Interviewer: The target is a DinB family protein from Mucilaginibacter, with this sequence: MENLLQLQYQNIQGARDALFSYCSNMASAHLFKPVAEFNNNTIVSLMVHSANTYLHWLVFFDTQHPVEYFNDEDIKSIEQIRAIYQKIDEQVAMFLDKYKADYTQPITQYPRSRKALLNTTPLQLFTHVITHEFHHKGQILTMSRLMGYIPADTDVIRT

The starting design is an 81-residue minibinder: MVRFTLQLYLFDLDGFESEAANEARAVIFQALREYNKNGPSAAAKYFLKNITPLVAKYGSEHLKEAKEDLEDLLEEAEKAQ

Co-folded model of the target and the binder:
Amino acid sequence: MENLLQLQYQNIQGARDALFSYCSNMASAHLFKPVAEFNNNTIVSLMVHSANTYLHWLVFFDTQHPVEYFNDEDIKSIEQIRAIYQKIDEQVAMFLDKYKADYTQPITQYPRSRKALLNTTPLQLFTHVITHEFHHKGQILTMSRLMGYIPADTDVIRT
Amino acid sequence: MVRFTLQLYLFDLDGFESEAANEARAVIFQALREYNKNGPSAAAKYFLKNITPLVAKYGSEHLKEAKEDLEDLLEEAEKAQ
Repeated sequence: MENLLQLQYQNIQGARDALFSYCSNMASAHLFKPVAEFNNNTIVSLMVHSANTYLHWLVFFDTQHPVEYFNDEDIKSIEQIRAIYQKIDEQVAMFLDKYKADYTQPITQYPRSRKALLNTTPLQLFTHVITHEFHHKGQILTMSRLMGYIPADTDVIRT
Repeated sequence: MVRFTLQLYLFDLDGFESEAANEARAVIFQALREYNKNGPSAAAKYFLKNITPLVAKYGSEHLKEAKEDLEDLLEEAEKAQ
């Protein structure tokens, strides 16, 4: 049986899939349109940034080994975004398996050079990245509304 | 390396909505574009040119650290050429 955080991640994946399906129906030009109100980010650049946040906290911070972050300019379609997130899913599975004995155990690491030592837990790291993704999901939905779209239901519980 | 470090400083700005953070985020985003077009030296040069006035304007220790790191990386990138 999968543990509680693995089941929670499946709920995140469900909402993510709904978002990607919604965005797949948007005109391609709109997915790549800079939006001034969001620091000239695009819908795709925020999707890639969210994926890179998983790599940052669950891989780089945890292992202290540099990672190769995804490049949003390599992305031409939502299907390539789905492929990026399949790689993220592999890293999440590895992280959650690594710490499955105790998700509240302390992790003490530098977030980067020149920063003070950070005390955290696997639970806090996981909570950070999933909530950060949903923060950007909200921004993406708002950007699509500014472009004239009406979002589909992308909540965890979809009726 | 230049791209990795730019990405780290972009993460530092997550959650901040100040004028300083927004301007710095825009500079970093465009420096990452420069990396893709013209490589690490061009990205570092773009970043340093555009972040230097923001360091002066806002007095941010965070932005000063980013500037210093990218100065070191530009020196390393130019030695490797």

Where does it sit?

Designer: Its first helix lies against a histidine-rich helical surface of the target, bordered by loops carrying an acidic patch, Asp72 and Glu73, and a basic one, Arg112, Arg114 and Lys115. All structures here are computed, and each effect comes from comparing predicted interfaces, with nothing measured.

Interviewer: Take each binder mutation against the baseline, the best design so far. What does F11H do?

Designer: Phe11, in helix 1, nestles among the target's His49, Asn52, Thr53, His56 and Tyr69. The predicted effect is strongly negative. No reliable pose emerges, so I can only infer that the smaller, more polar ring fills this pocket poorly.

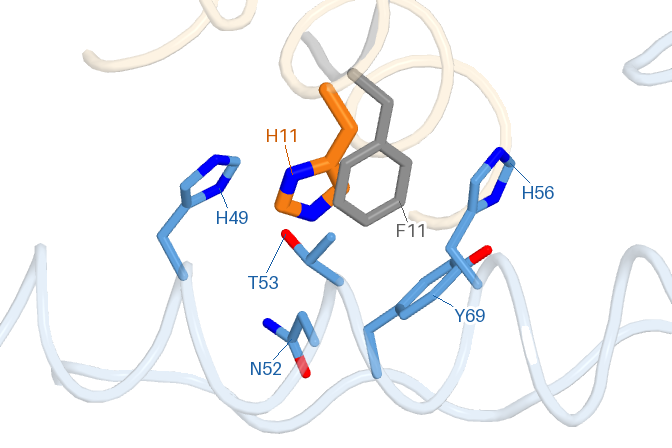
F11H laid onto the baseline pose near target His49, His56 and Tyr69, with the old side chain gray, the new one orange and target residues blue. Each close-up shows one of several predicted models, with close polar atoms joined by dashes; the discussion ignores those that don't recur across predictions.

Interviewer: And F11T with F29E?

Designer: This changes the same pocket residue plus Phe29 in helix 2, which grazes the target's Asn41. The pair is predicted to impair binding severely. Again the binder has no dependable placement. Losing the pocket's ring is a plausible cause, but the mutations aren't separated.

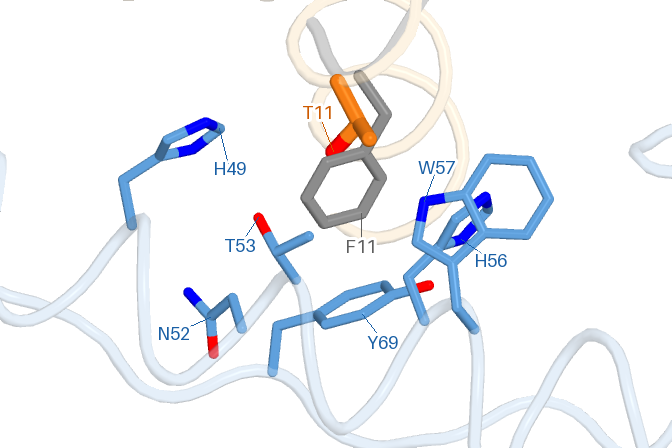
F11T laid onto the baseline pose, among target His49, His56, Trp57 and Tyr69.

Interviewer: What about N22Q?

Designer: Asn22, in helix 2, rests against the target's Asn39. The predicted effect is large and negative. Glutamine adds just one methylene, and without a trustworthy pose, contacts can't explain the result.

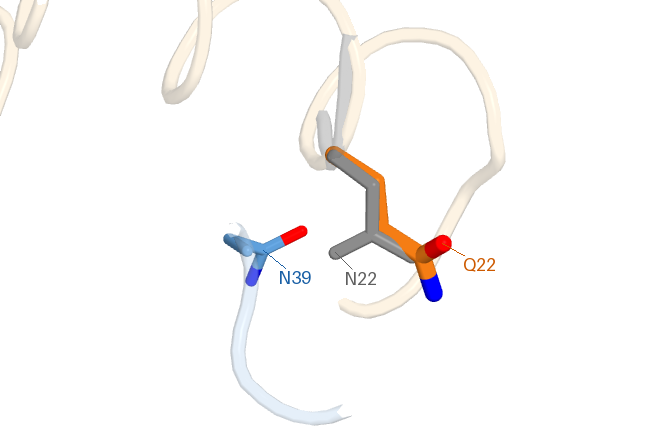
N22Q laid onto the baseline pose beside target Asn39.

Interviewer: How do L8N and D14R fare together?

Designer: Both are in helix 1. Leu8 touches the target's Phe60 and Arg112, while Asp14 hydrogen-bonds to its His49 and His132. This candidate is predicted to impair binding. The pose changes, with Asn8 brushing target His49 and Arg14 hydrogen-bonding to target His135. Lost hydrophobic packing, the long new cation or both may displace the helix.

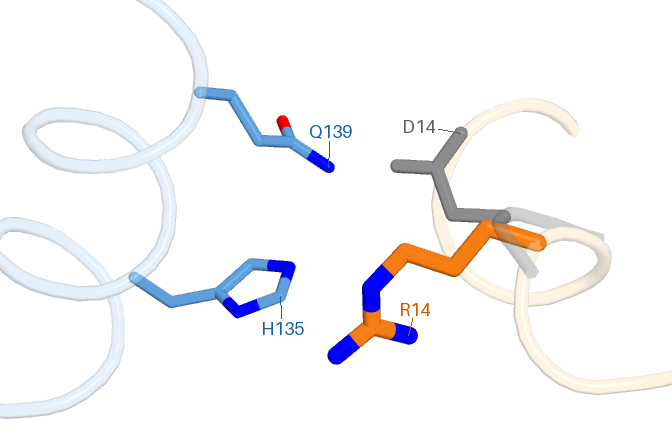
D14R near target His135 and Gln139, with the old binder laid onto the new pose.

Interviewer: What happens with Y9H?

Designer: Tyr9, in helix 1, lies against the target's Arg112 and hydrogen-bonds to it. Predicted binding is essentially unchanged, so the baseline stays. His9 keeps the packing without the hydrogen bond, suggesting that bond contributes little.

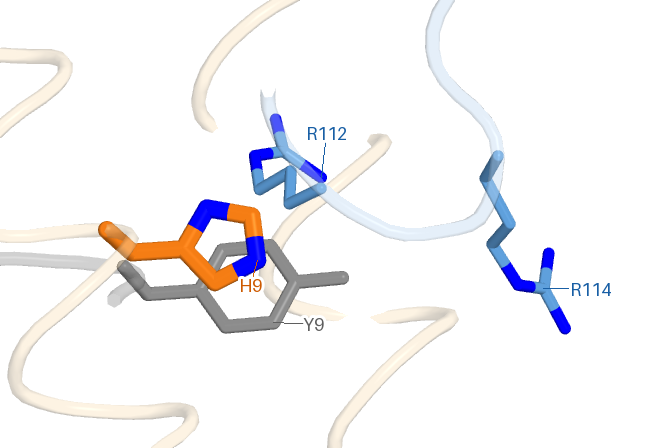
Y9H beside target Arg112 and Arg114.

Interviewer: And F29R?

Designer: Phe29 has only its glancing contact with the target's Asn41. The mutation is predicted to improve binding greatly, and it enters the baseline. Arg29 forms salt bridges with target Asp72 and Glu73, so an underused ring apparently gives way to a charge that complements the acidic patch. Helix 1 adjusts too: binder Arg3 trades its backbone hydrogen bonds for a salt bridge to target Glu68, and binder Gln7 bonds to the backbone of target Tyr69.

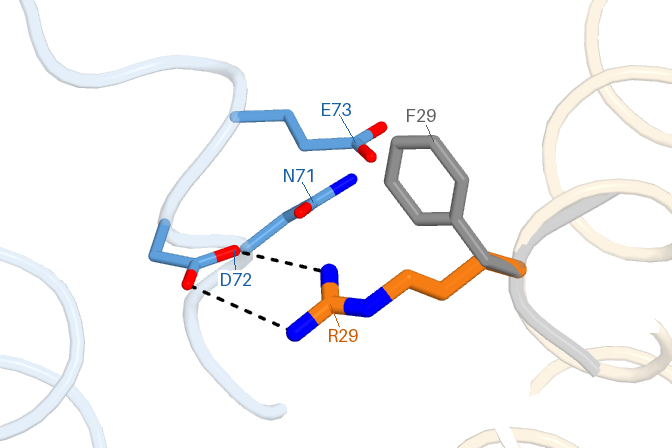
F29R near target Asn71, Asp72 and Glu73, with the old binder laid onto the new pose.

Interviewer: What does G15E do?

Designer: Gly15, in the loop after helix 1, has no consistent target contact. The predicted effect is positive, and the mutation is kept. Glu15 hydrogen-bonds to the target's His49 and His132, probably helping because its carboxylate reaches partners that glycine cannot.

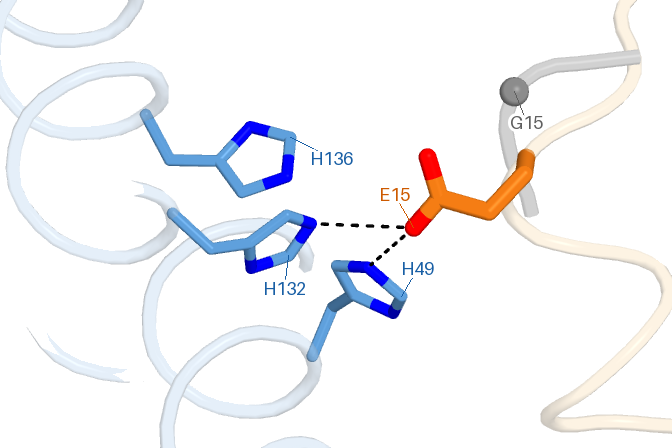
G15E with target His49, His132 and His136.

Interviewer: How about F4V with D12Q?

Designer: In helix 1, Phe4 covers the target's Phe60, Pro66, Val67 and Tyr69, and Asp12 forms a salt bridge with its Arg112. Together the mutations are predicted to impair binding sharply. Val4 reaches only Pro66, Gln12 touches Arg112 without pairing charges, and binder Leu8 and Tyr9 lose hold of that arginine. Both the hydrophobic and the electrostatic losses could matter.

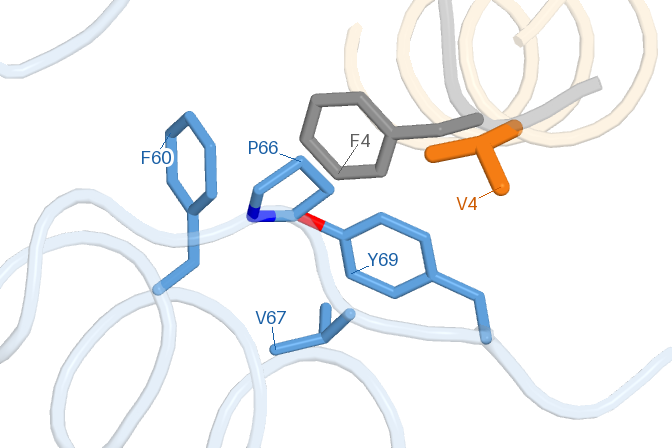
F4V against target Phe60, Pro66, Val67 and Tyr69.

Interviewer: And F4W alone?

Designer: It replaces the same phenylalanine on that hydrophobic patch, and the predicted effect is negative. Trp4 still meets the target's Phe60 and Pro66 and hydrogen-bonds to its Val67 backbone, but leaves Tyr69. Binder Gln7 also loses its backbone bond. With valine smaller and tryptophan larger, phenylalanine seems the closest fit.

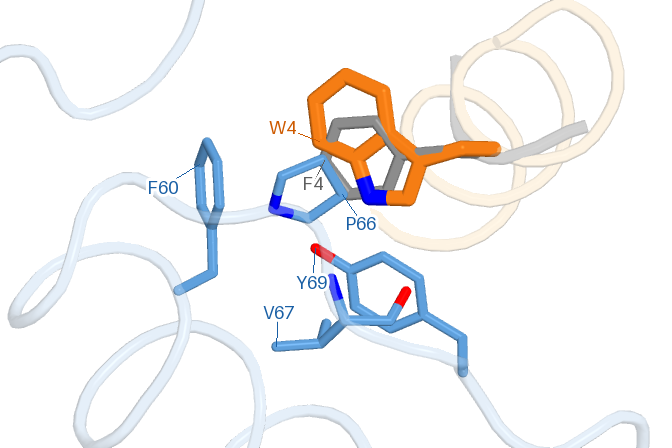
F4W against target Phe60, Pro66, Val67 and Tyr69.

Interviewer: What comes of D12E with D14K?

Designer: Asp12 pairs with the target's Arg112, and Asp14 now hydrogen-bonds only to its His49. This candidate is predicted to improve binding and becomes the baseline. Glu12 keeps the salt bridge and adds packing. Lys14 hydrogen-bonds to target Asn41 and Ser45 while lying against His49, and binder Glu65 gains a bridge to target Lys115. Lysine may also relieve charge repulsion beside binder Glu15, though neither mutation can be credited alone.

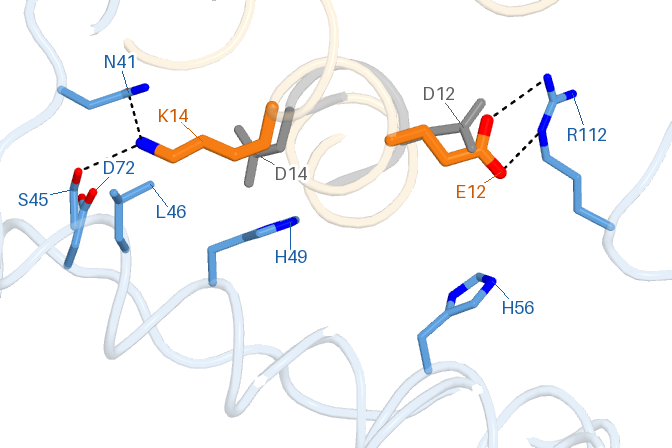
D14K and D12E with target Asn41, Ser45, His49 and Arg112.

Interviewer: And L8I with R25H?

Designer: Leu8 contacts the target's Phe60, Tyr69 and Arg112, while Arg25, in helix 2, skims its Asn39. The predicted effect is negative. Ile8 exchanges Tyr69 for target His56, His25 has no stable partner, and the bridge to target Lys115 disappears. Isoleucine's branching near the backbone may suit the helix less, but His25 could share responsibility.

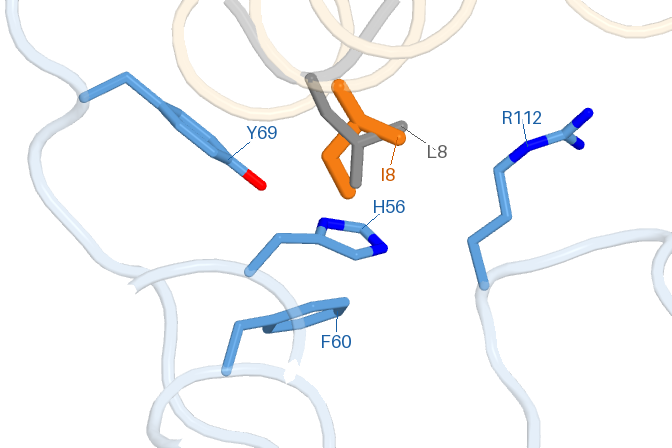
L8I among target His56, Phe60, Tyr69 and Arg112.

Interviewer: What about E65Y?

Designer: Glu65, in helix 4, makes salt bridges to the target's Arg112 and Lys115 and leans on its Arg114. Tyrosine is predicted to impair binding. Only the Arg114 packing survives, suggesting that this basic loop prefers negative charge to aromatic bulk.

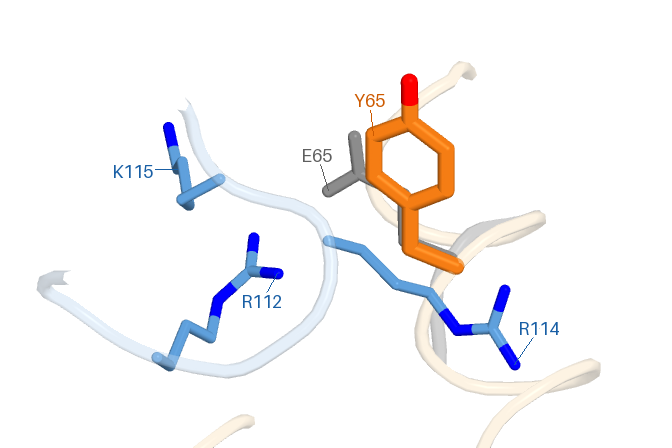
E65Y beside target Arg112, Arg114 and Lys115.

Interviewer: How does F11M with E12D compare?

Designer: Phe11 fills its pocket, and Glu12 both packs and pairs with the target's Arg112. Here the predicted effect is strongly negative. Met11 retains target Asn52, His56 and Tyr69 but misses His49 and Thr53. Asp12 keeps only the salt bridge, and binder Tyr9 loses its hydrogen bond. A flexible chain probably substitutes poorly for a flat ring, and the shorter acid may add to the cost.

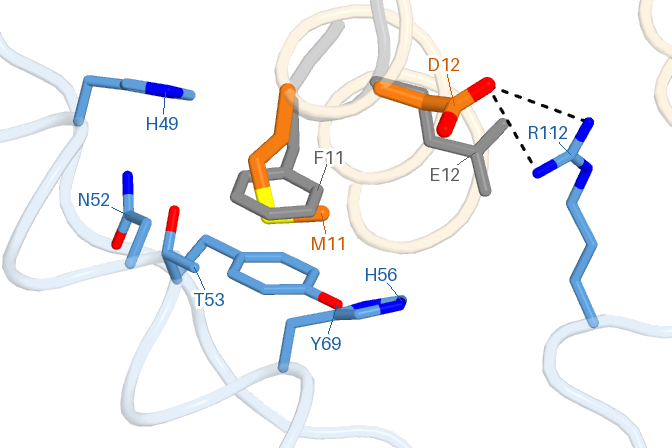
F11M and E12D with target His49, Thr53, His56, Tyr69 and Arg112.

Interviewer: And F11Q by itself?

Designer: Phe11 spans the pocket from the target's His49 to its Tyr69. Glutamine is predicted to impair binding. It hydrogen-bonds to target His49 and Thr53 but gives up His56 and Tyr69, and those polar bonds apparently don't repay the lost aromatic packing.

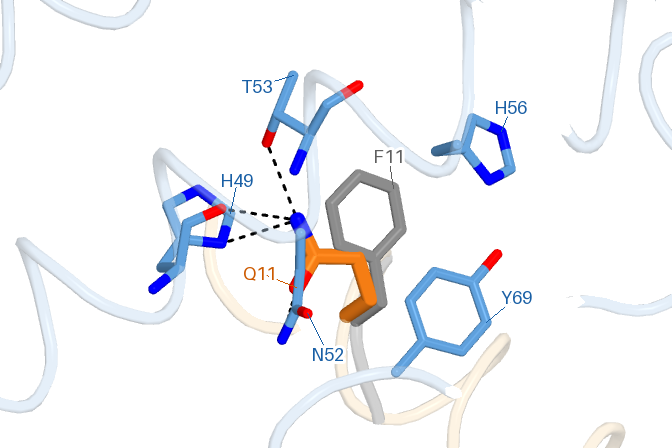
F11Q among target His49, Asn52, Thr53, His56 and Tyr69.

Interviewer: What do E15M and D69I do together?

Designer: Glu15 now hydrogen-bonds to the target's His49, His132 and His136. Asp69, in helix 4, bonds to target Ser113 and pairs with Arg114. The predicted effect is negative. Met15 settles against target Leu46, His49 and His136, and Ile69 against Arg114. Although binder Lys14 gains a bridge to target Asp72, nonpolar contact seems a poor exchange at one or both sites.

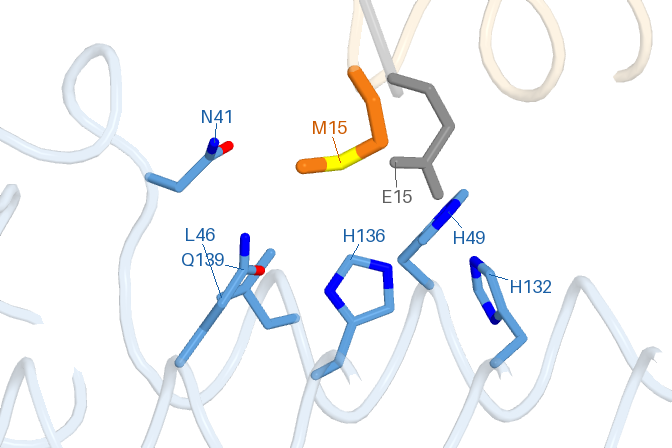
E15M near target Leu46, His49, His132 and His136.

Interviewer: And F11N with R33H?

Designer: Phe11 occupies the pocket, while Arg33, in helix 2, forms a salt bridge with the target's Glu73. The combination is predicted to impair binding heavily. Asn11 offers just a hydrogen bond to target His49, and His33 hardly reaches Glu73. Both changes plausibly contribute.

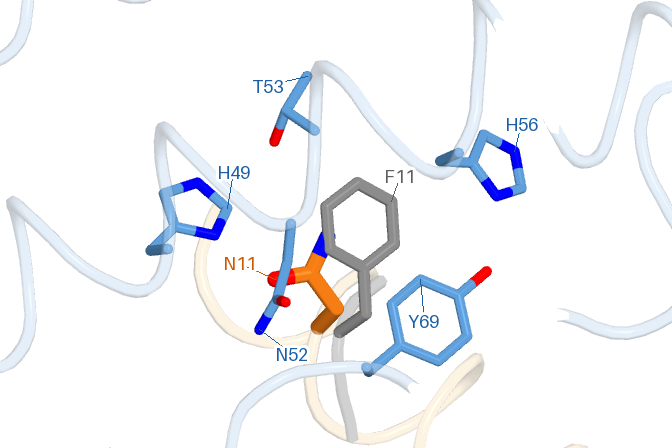
F11N among target His49, Asn52, Thr53, His56 and Tyr69.

Interviewer: How about F16D with H62Q?

Designer: Phe16, in the loop, lightly touches the target's Asn39, and His62, in helix 4, grazes its Arg112. The predicted effect is positive, so both carry forward. The replacements touch those partners just as faintly. Binder Glu15 gains packing against target His136, while the bridge to target Lys115 is lost. These contacts don't clearly explain the gain.

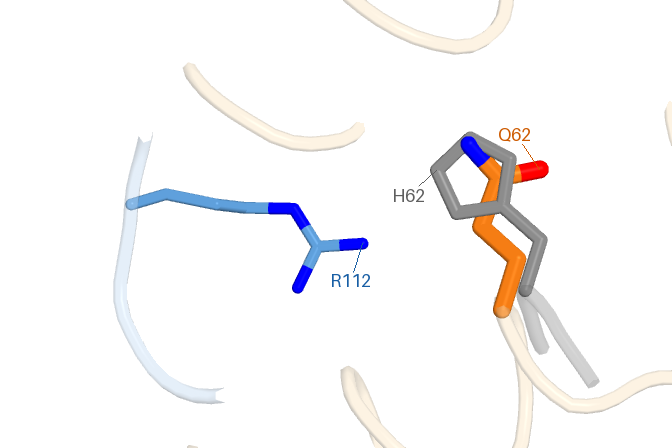
H62Q beside target Arg112.

Interviewer: What does Q7W do?

Designer: Gln7, in helix 1, lies on the target's Tyr69 and hydrogen-bonds to its backbone. The predicted effect is about neutral, and glutamine stays. Trp7 loses that bond but rests against target Tyr69 and Asn71, perhaps an even trade.

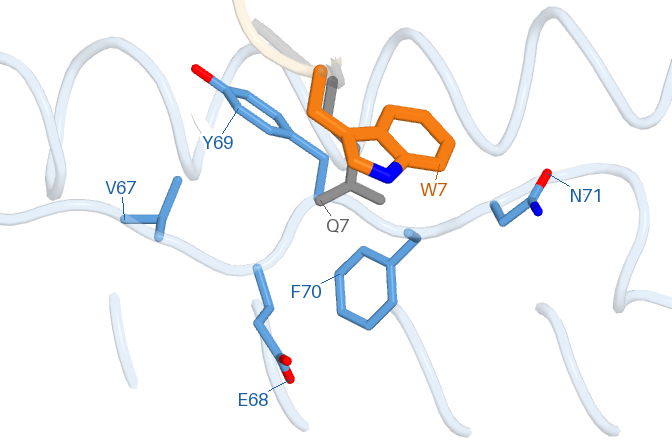
Q7W along the target loop from Val67 to Asn71.

Interviewer: And S41K?

Designer: Ser41, in helix 3, makes no lasting contact with the target. Predicted binding stays much the same, and the mutation isn't kept. Lys41 finds no partner either, presumably because it lies outside the interface.

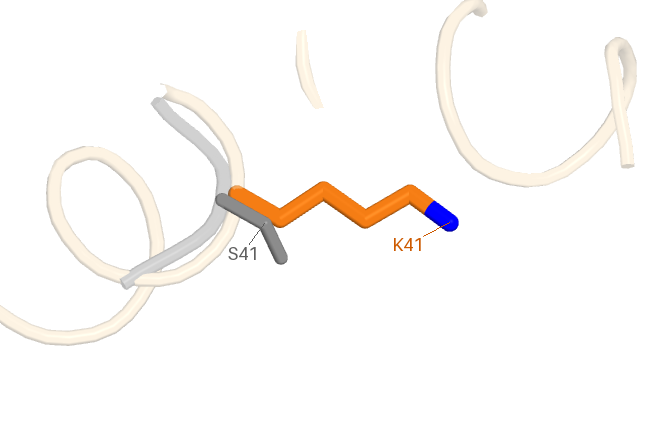
S41K, with no target residue close enough to draw.

Interviewer: Which design ranks best overall?

Designer: The one carrying D12E, D14K, G15E, F16D, F29R and H62Q. Together they are predicted to improve binding greatly over the start, with a confidently modelled interface. Its sequence is: MVRFTLQLYLFELKEDESEAANEARAVIRQALREYNKNGPSAAAKYFLKNITPLVAKYGSEQLKEAKEDLEDLLEEAEKAQ

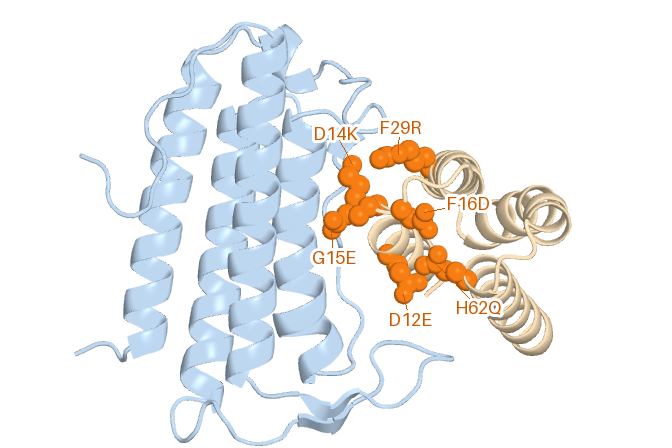
The final complex, with the target pale blue, the binder pale orange and side chains that differ from the start as orange spheres.

Interviewer: So what does this target want from a binder?

Designer: The predictions favor a hydrophobic face on binder helix 1, with Phe11 in the pocket lined by target His49, His56 and Tyr69, Phe4 on the patch around target Phe60, and probably leucine at position 8.

Around that face, they favor complementary polar groups. Binder Arg29, with Arg33 alongside, meets the target's acidic Asp72 and Glu73. Binder Glu12 and the helix 4 acids, notably Glu65, face the basic loop around target Arg112 and Arg114. Binder Glu15 reaches the target's histidines, and Lys14, favored in combination with Glu12, reaches its Asn41 and Ser45.

Binder positions 7, 9 and 41 tolerate the substitutions tried. The predictions argue against polar or flexible replacements for Phe11, resizing Phe4, lengthening Asn22, and giving up paired charges for neutral bulk.